Reading side-chain edits at an antibody interface with a DUF4258 protein

The target was a DUF4258 domain-containing protein from the Patescibacteria group. Its site lay mostly on strands, with a short loop and part of a helix.

Target sequence: MFYFTKYAENKFDILNKHKVFFRREQVEDAVACPDKQGRKAGLLTAEKDGVKVIYKKEEGVIKIITFYPVKNV

Starting antibody Fv: VH: QVQLVQSGAEVKKPGASVKVSCKAFGYSFTVYVMHWVRQAPGQGLEWVGWILSHDDDTNYAQKFQGRVTMTRDTSISTAYMELSRLRSDDTAVYYCAREDLDNPENVIWGQGTMVTVSS VL: DIQMTQSPSSVSASVGDRVTIACRASESIGENLNWYQQRPGKAPQLLIYAASNLASGVPSRFSGSGSGTDFTLTINSLQPEDFATYYCQQEDSKEYTFGGGTKLEIK

Computed backbone of the complex, before any changes:
Amino acid sequence: MFYFTKYAENKFDILNKHKVFFRREQVEDAVACPDKQGRKAGLLTAEKDGVKVIYKKEEGVIKIITFYPVKNV
Amino acid sequence: QVQLVQSGAEVKKPGASVKVSCKAFGYSFTVYVMHWVRQAPGQGLEWVGWILSHDDDTNYAQKFQGRVTMTRDTSISTAYMELSRLRSDDTAVYYCAREDLDNPENVIWGQGTMVTVSS
Amino acid sequence: DIQMTQSPSSVSASVGDRVTIACRASESIGENLNWYQQRPGKAPQLLIYAASNLASGVPSRFSGSGSGTDFTLTINSLQPEDFATYYCQQEDSKEYTFGGGTKLEIK
């Protein structure tokens, strides 16, 4: 089960204003089936298809903290 | 551009507490981690802990667990680090450093706060 | 916790030289390695993030490489302003750790 923080929800609108279009399903897919995954301190990271996601896991909930565009590798 | 300005130098006796402030100017609405890092005279850098801007979740170095508290007051864009039960080996410059989670290429440091613990 | 070992602890070099500084992690940290420069009396400044990416405003004579446990910072064509202490720092675990530092002296 995914939960987007208020900041993460606002990121869709912020990025859209700059012609960067991610769907919620893309962000969720990057976490569920990543091409690259890692850690950043007490947070988790996932990358797929030009998006990098920073998230936490809390009792069966995946909490999306933020996401941003990255170059594909 | 964010700038961090820290509170002034402190002189404390062993057993006291100190609370260092770190005020942000040119504030942005990003999700960030505020780190606290200290440096004893002539020594290397030592990480104390961080606070996450999203939910004020904290992680402290084990060495400081139970003696350090990190807080934020978002109404005045200020972060705090409080260290209790001070010892002479807590004498150091204490830095705050802001790392935006969306922008890892840019970490902004405060100027440092000298805390001297002596009897 | 993850221990970071830097070598050498100090190095003396001339302007124009190439300098390489090593950092080894006690366990794999992927690419979660930063490099900092600290000039005397100043706050540290980020040089390299995620092992190999230049931070904002950092000259291209700086480069980083490595992954897993072994990392290097390279300064090509050393300049007088590069006199400083350099620290590696891991951010893979909850508890960040710094290396012991490498003091670079310009001769």

The strands carried basic residues, including Arg39, Lys40 and Lys56, alongside hydrophobic Leu43, Ile54 and Ile65. Ala41 and Gly42 sat in the loop, Tyr7 and Lys11 in the helix. Numbering is sequential along each chain, and antibody residues are labelled heavy or light. All structures and binding outcomes were computed from models of the complex, not measured.

Trial 1 changed heavy histidine 54 to phenylalanine in CDR-H2 and light aspartate 92 to tryptophan in CDR-L3. The histidine had touched Thr5 and Ile65, and the aspartate had formed a salt bridge with Arg39. The pair was predicted to improve binding and was carried forward. Heavy Phe54 lay against Leu43 and Ile65, and light Trp92 against Arg39. Added nonpolar contact probably helped, though neither edit could be credited alone.

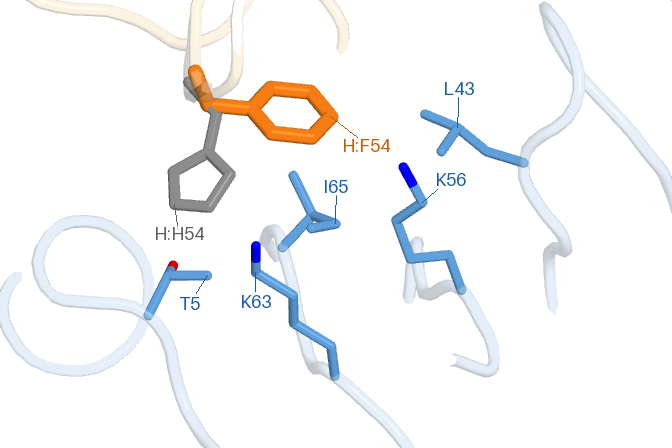
Heavy histidine 54 to phenylalanine near Leu43 and Ile65, with the old side chain gray, the new one orange and target residues blue. In every panel, a dashed line is a polar contact in that particular model; some don't hold up in repeat predictions, and the text doesn't count them.

Trial 2 changed light glutamate 91 to tyrosine, removing a salt bridge with Lys40. This was predicted to improve binding, and the variant became the best design so far. The ring rested on Lys40, suggesting that covering the lysine's hydrocarbon stem was worth more than another charge partner, since heavy Glu99 already supplied one.

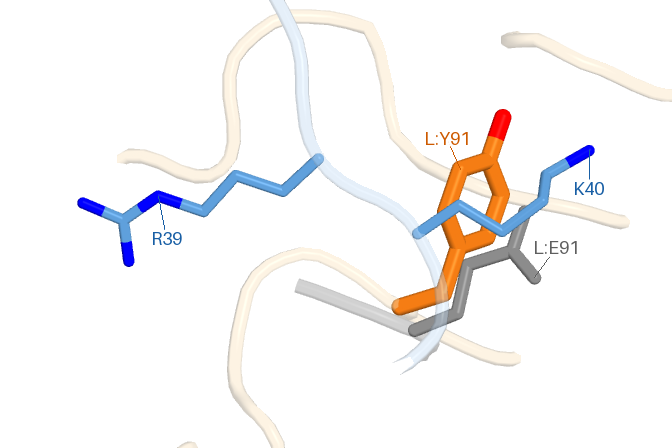
Light glutamate 91 to tyrosine, with Arg39 and Lys40.

Trial 3 changed heavy valine 31 to threonine in CDR-H1 and heavy aspartate 102 to histidine in CDR-H3. Both old residues had contacted Tyr7 and Thr66, the aspartate hydrogen bonding to each and pairing with Lys11. The edits were predicted to impair binding severely. No reliable pose emerged, so losing the aspartate's polar network was only a plausible cause.

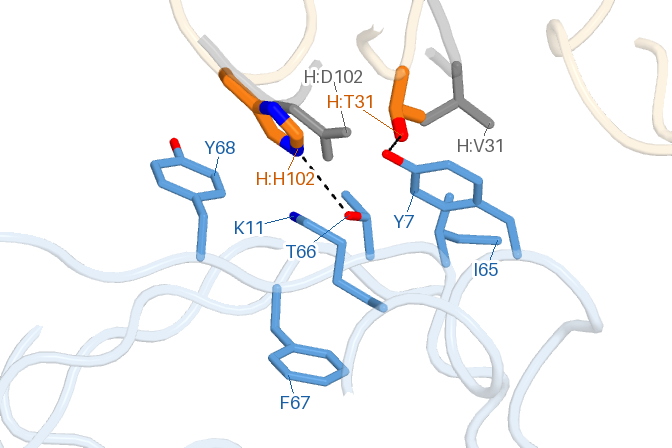
Heavy aspartate 102 to histidine and valine 31 to threonine, with Tyr7, Lys11 and Thr66.

Trial 4 changed heavy glutamate 99 to aspartate and light tryptophan 92 to aspartate. The glutamate had paired with Lys40, while the tryptophan had covered Gly38 and Arg39. Predicted binding was about the same, and the edits were dropped. Heavy Asp99 kept the salt bridge and light Asp92 formed one with Arg39, perhaps offsetting the lost packing.

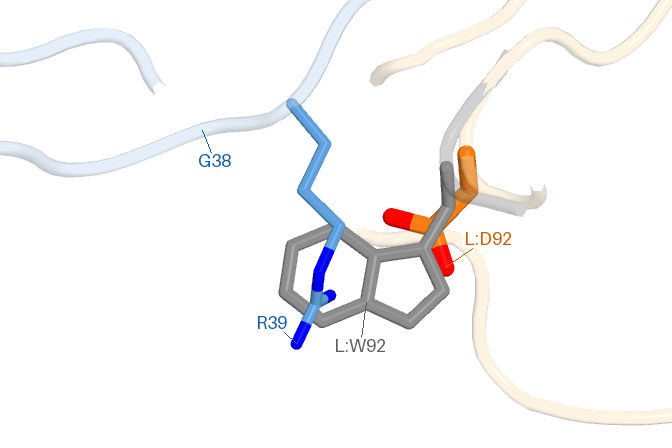
Light tryptophan 92 to aspartate, with Gly38 and Arg39.

Trial 5 changed heavy leucine 52 to tyrosine and heavy leucine 101 to tyrosine. The first had grazed Ala41 and Leu43, and the second had leaned on Lys40. Together they were predicted to impair binding greatly. Both tyrosines hydrogen bonded to the Ala41 backbone, and heavy Tyr101 also reached Leu43 and Ile54. However, heavy Asp55 lost Lys56 and light Tyr91 lost Lys40, so the bulkier rings may have displaced useful contacts.

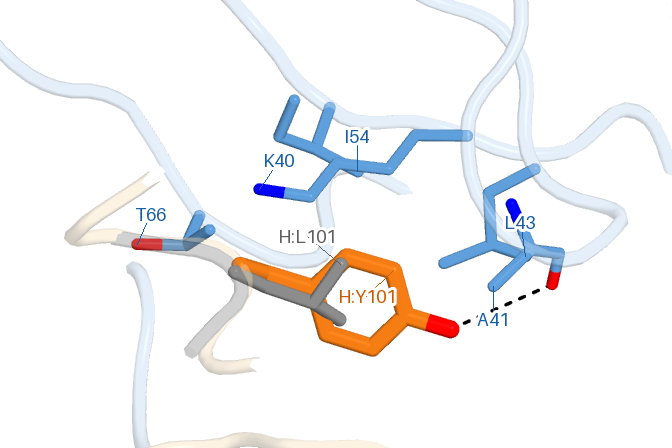
Heavy leucine 101 to tyrosine, with Lys40, Ala41, Leu43 and Ile54.

Trial 6 changed light tryptophan 92 to tyrosine, swapping the ring over Gly38 and Arg39. It left predicted binding essentially unchanged and was not kept. The tyrosine lay along Arg39 and hydrogen bonded to it, apparently an equivalent way to engage the arginine.

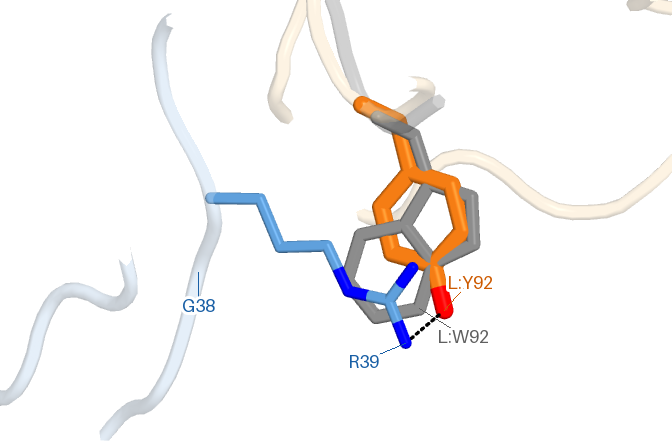
Light tryptophan 92 to tyrosine, with Gly38 and Arg39.

Trial 7 changed heavy threonine 30 to proline and heavy proline 104 to leucine. The threonine had scarcely reached Tyr7, while the original proline had sat against Tyr68. The combination was predicted to impair binding. Heavy Pro30 settled onto Tyr7, but heavy Leu104 only brushed Tyr68, a loss that may have outweighed the gain.

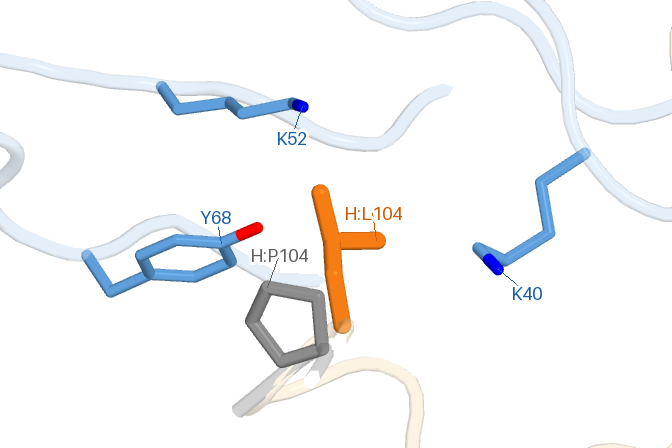
Heavy proline 104 to leucine, with Lys40, Lys52 and Tyr68.

Trial 8 changed heavy phenylalanine 29 to tryptophan, at the edge of Tyr7, and heavy leucine 101 to histidine, against Lys40. These edits were predicted to impair binding sharply. Heavy Trp29 stayed peripheral, while heavy His101 met Leu43 and Ile54 instead of Lys40. A polar ring may have suited those hydrophobic neighbors poorly.

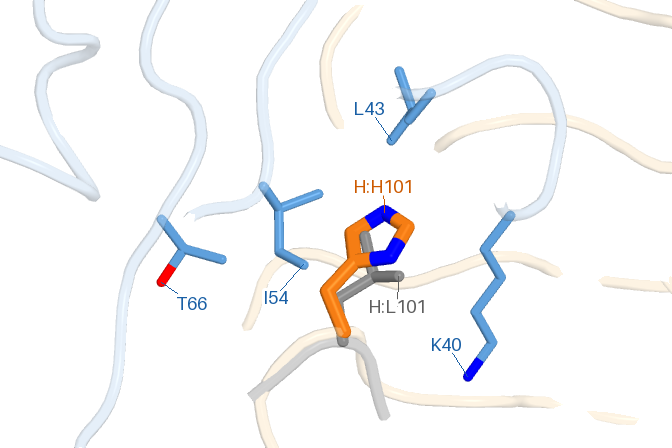
Heavy leucine 101 to histidine, with Lys40, Leu43 and Ile54.

Trial 9 changed heavy aspartate 102 to serine and light lysine 94 to glycine. The aspartate had engaged Tyr7, Lys11 and Thr66, and the lysine had touched Gly42. The predicted result was greatly impaired binding. Heavy Ser102 hydrogen bonded to Lys11 and Thr66 but offered no charge, and light Gly94 hardly met the target loop. Either loss could have mattered.

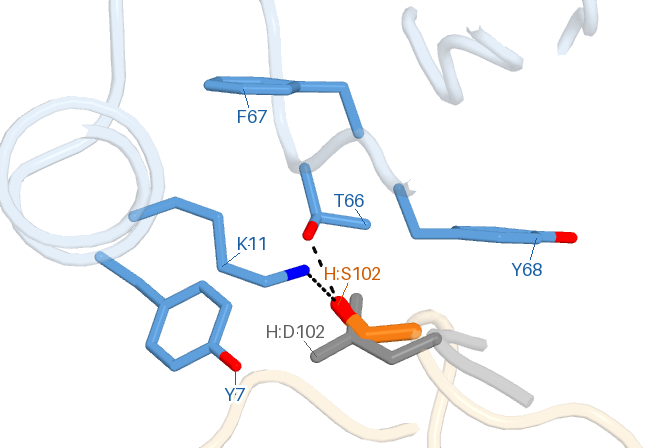
Heavy aspartate 102 to serine, with Tyr7, Lys11 and Thr66.

Trial 10 changed light tyrosine 91 to glutamate and light tryptophan 92 to aspartate, replacing the rings that covered Gly38 through Lys40. This was predicted to impair binding. Light Glu91 paired with Lys40, while light Asp92 made little contact with Arg39. As in trial 2, an acid at light 91 seemed a poor substitute for a ring.

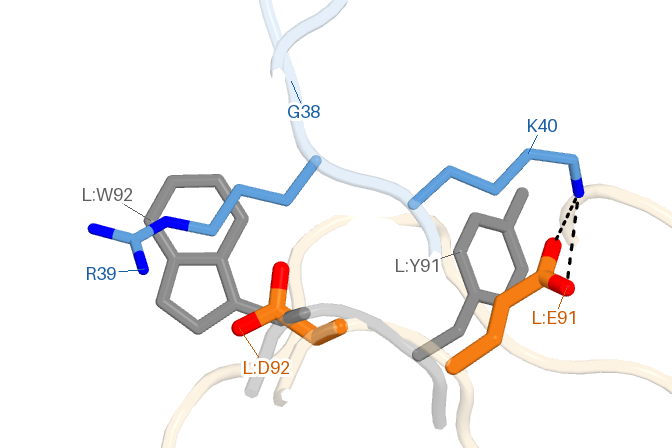
Light tyrosine 91 to glutamate and tryptophan 92 to aspartate, with Gly38, Arg39 and Lys40.

Trial 11 changed heavy leucine 101 to isoleucine and light tyrosine 96 to glutamate. The leucine had touched Lys40, and the tyrosine had rested on Ala41 and hydrogen bonded to its backbone. Binding was predicted to be strongly impaired. Heavy Ile101 shifted to Ile54, light Glu96 nearly lost Ala41, and light Tyr91 left Lys40. A looser hold around the target loop was the likely cause.

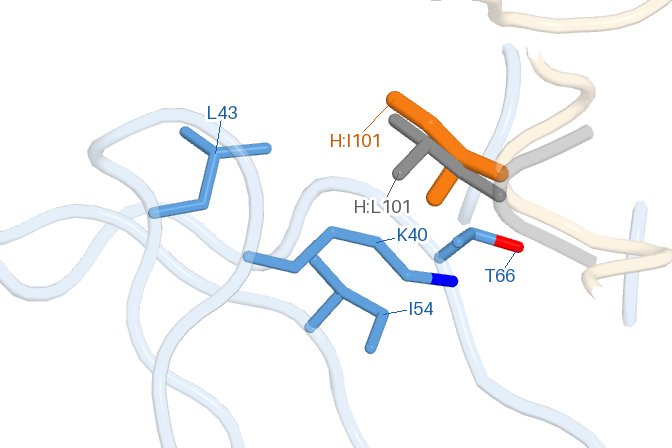
Heavy leucine 101 to isoleucine, with Lys40, Leu43 and Ile54.

Trial 12 changed heavy phenylalanine 29 to tryptophan and heavy valine 31 to phenylalanine. The former had skimmed Tyr7, and the latter had contacted Tyr7 and Thr66. The pair was predicted to impair binding. Both new rings pressed on Tyr7, and heavy Phe31 traded Thr66 for Ile65. Heavy Asp102 lost its packing against Tyr7, possibly through crowding.

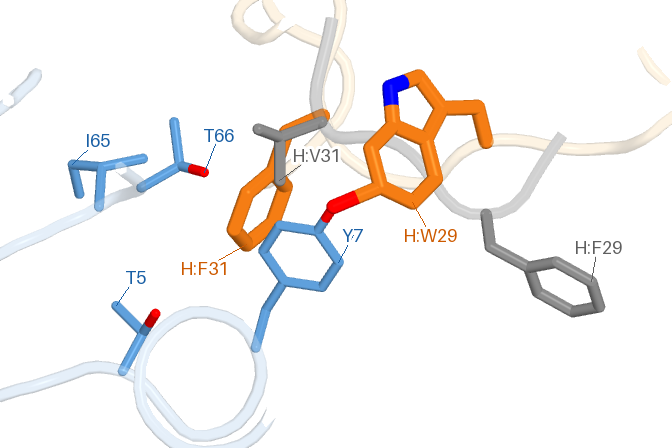
Heavy valine 31 to phenylalanine and phenylalanine 29 to tryptophan, with Tyr7, Ile65 and Thr66.

Trial 13 changed heavy threonine 30 to proline, on the fringe of Tyr7, and heavy aspartate 55 to tyrosine, removing a salt bridge with Lys56. The edits were predicted to impair binding by a wide margin. Heavy Pro30 met Tyr7, and heavy Tyr55 touched Ile65 and hydrogen bonded to Lys63. Heavy Asp57 paired with Lys56, but heavy Phe54 lost Leu43. Disturbing CDR-H2 may have been costly, though the proline could also have contributed.

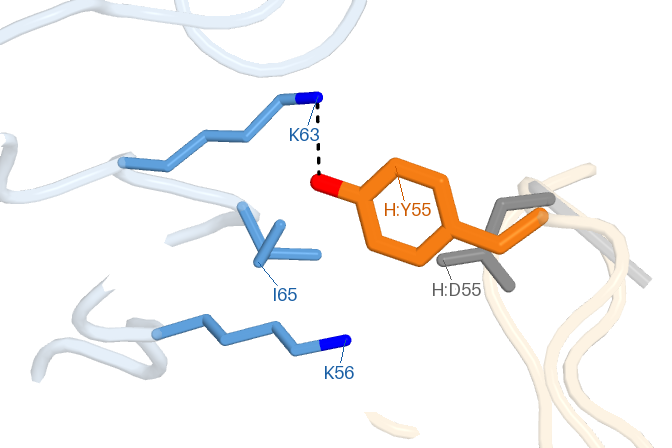
Heavy aspartate 55 to tyrosine, with Lys56, Lys63 and Ile65.

Trial 14 changed heavy glutamate 99 to tryptophan and heavy aspartate 102 to tyrosine, replacing the charge partners of Lys40 and Lys11. This was predicted to impair binding drastically. The modelled complex was too uncertain to read contacts from, but large neutral rings were presumably poor replacements for acids facing lysines.

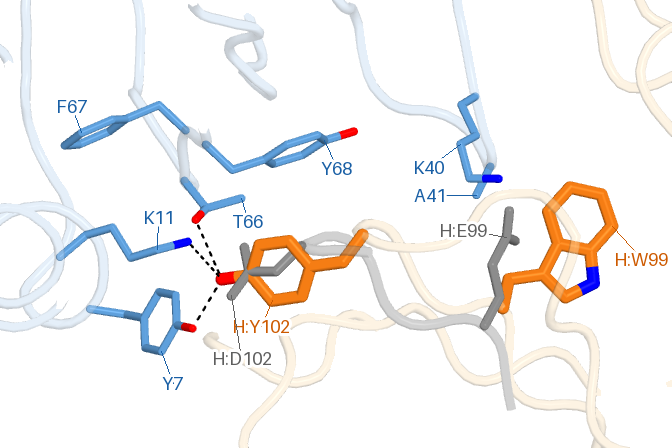
Heavy aspartate 102 to tyrosine and glutamate 99 to tryptophan, with Tyr7, Lys11 and Lys40.

Trial 15 changed heavy phenylalanine 29 to serine and heavy valine 31 to proline. The phenylalanine had brushed Tyr7, and the valine had sat against Tyr7 and Thr66. The edits were predicted to improve binding and joined the best design so far. Heavy Ser29 remained marginal, while heavy Pro31 contacted Tyr7, Ile65 and Thr66 together. Its compact ring may have fitted closely and stiffened CDR-H1, although the serine's share was not isolated.

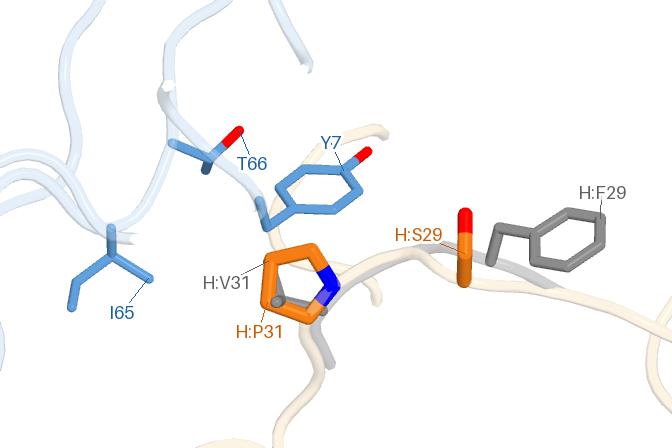
Heavy valine 31 to proline and phenylalanine 29 to serine, with Tyr7, Ile65 and Thr66.

Trial 16 changed light tyrosine 91 to asparagine, where the ring had spanned Arg39 and Lys40. The edit was predicted to impair binding. The shorter amide scarcely reached either residue, supporting the inference that this position benefited from a broad packing surface.

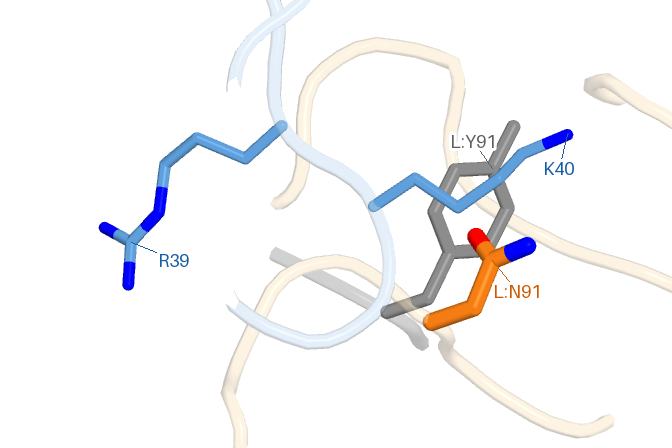
Light tyrosine 91 to asparagine, with Arg39 and Lys40.

Trial 17 changed heavy aspartate 57 to arginine, reversing a charge that had paired with Lys56. The reversal was predicted to impair binding. The arginine formed a salt bridge with Glu58 but sat near Lys56, so repulsion and the lost pairing probably outweighed the new bridge.

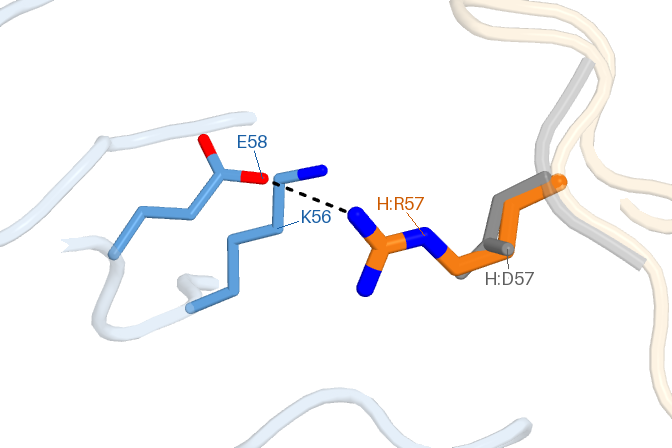
Heavy aspartate 57 to arginine, with Lys56 and Glu58.

The best design overall came from trial 15 and was predicted to bind far better than the start. It carried heavy Ser29, Pro31 and Phe54 with light Tyr91 and Trp92.

Final sequence: VH: QVQLVQSGAEVKKPGASVKVSCKAFGYSSTPYVMHWVRQAPGQGLEWVGWILSFDDDTNYAQKFQGRVTMTRDTSISTAYMELSRLRSDDTAVYYCAREDLDNPENVIWGQGTMVTVSS VL: DIQMTQSPSSVSASVGDRVTIACRASESIGENLNWYQQRPGKAPQLLIYAASNLASGVPSRFSGSGSGTDFTLTINSLQPEDFATYYCQQYWSKEYTFGGGTKLEIK

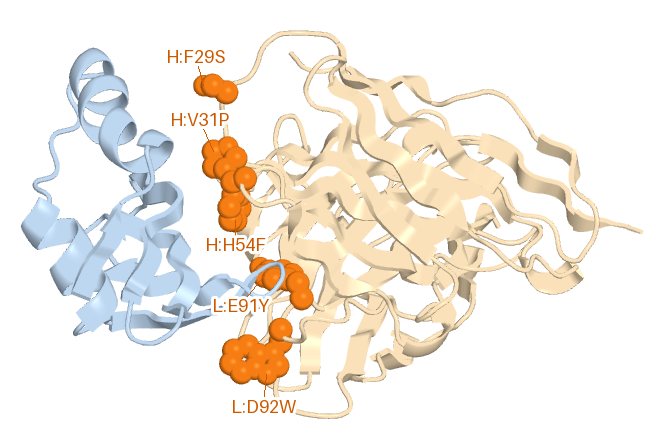
The whole final complex, with the target pale blue, the binder pale orange and side chains that differ from the start as orange spheres.

The predictions favored acids facing the target's lysines: heavy Asp102 at Lys11, heavy Asp55 and Asp57 at Lys56, and either glutamate or aspartate at heavy 99 for Lys40. Around these they favored close packing, with a compact proline at heavy 31, phenylalanine at heavy 54, leucine at heavy 101, proline at heavy 104 and tyrosines at light 91 and 96. Light 92 was more tolerant. The preferences at light 91 and heavy 57 rested on single edits, while the others were inferred from pairs.

The predictions disfavored removing the heavy-chain acids, enlarging the side chains beside Tyr7, replacing heavy Leu101, and trading the light-chain tyrosines for smaller polar residues. New contacts tended to help only when the existing hold on Lys11, Lys40 and Lys56 survived.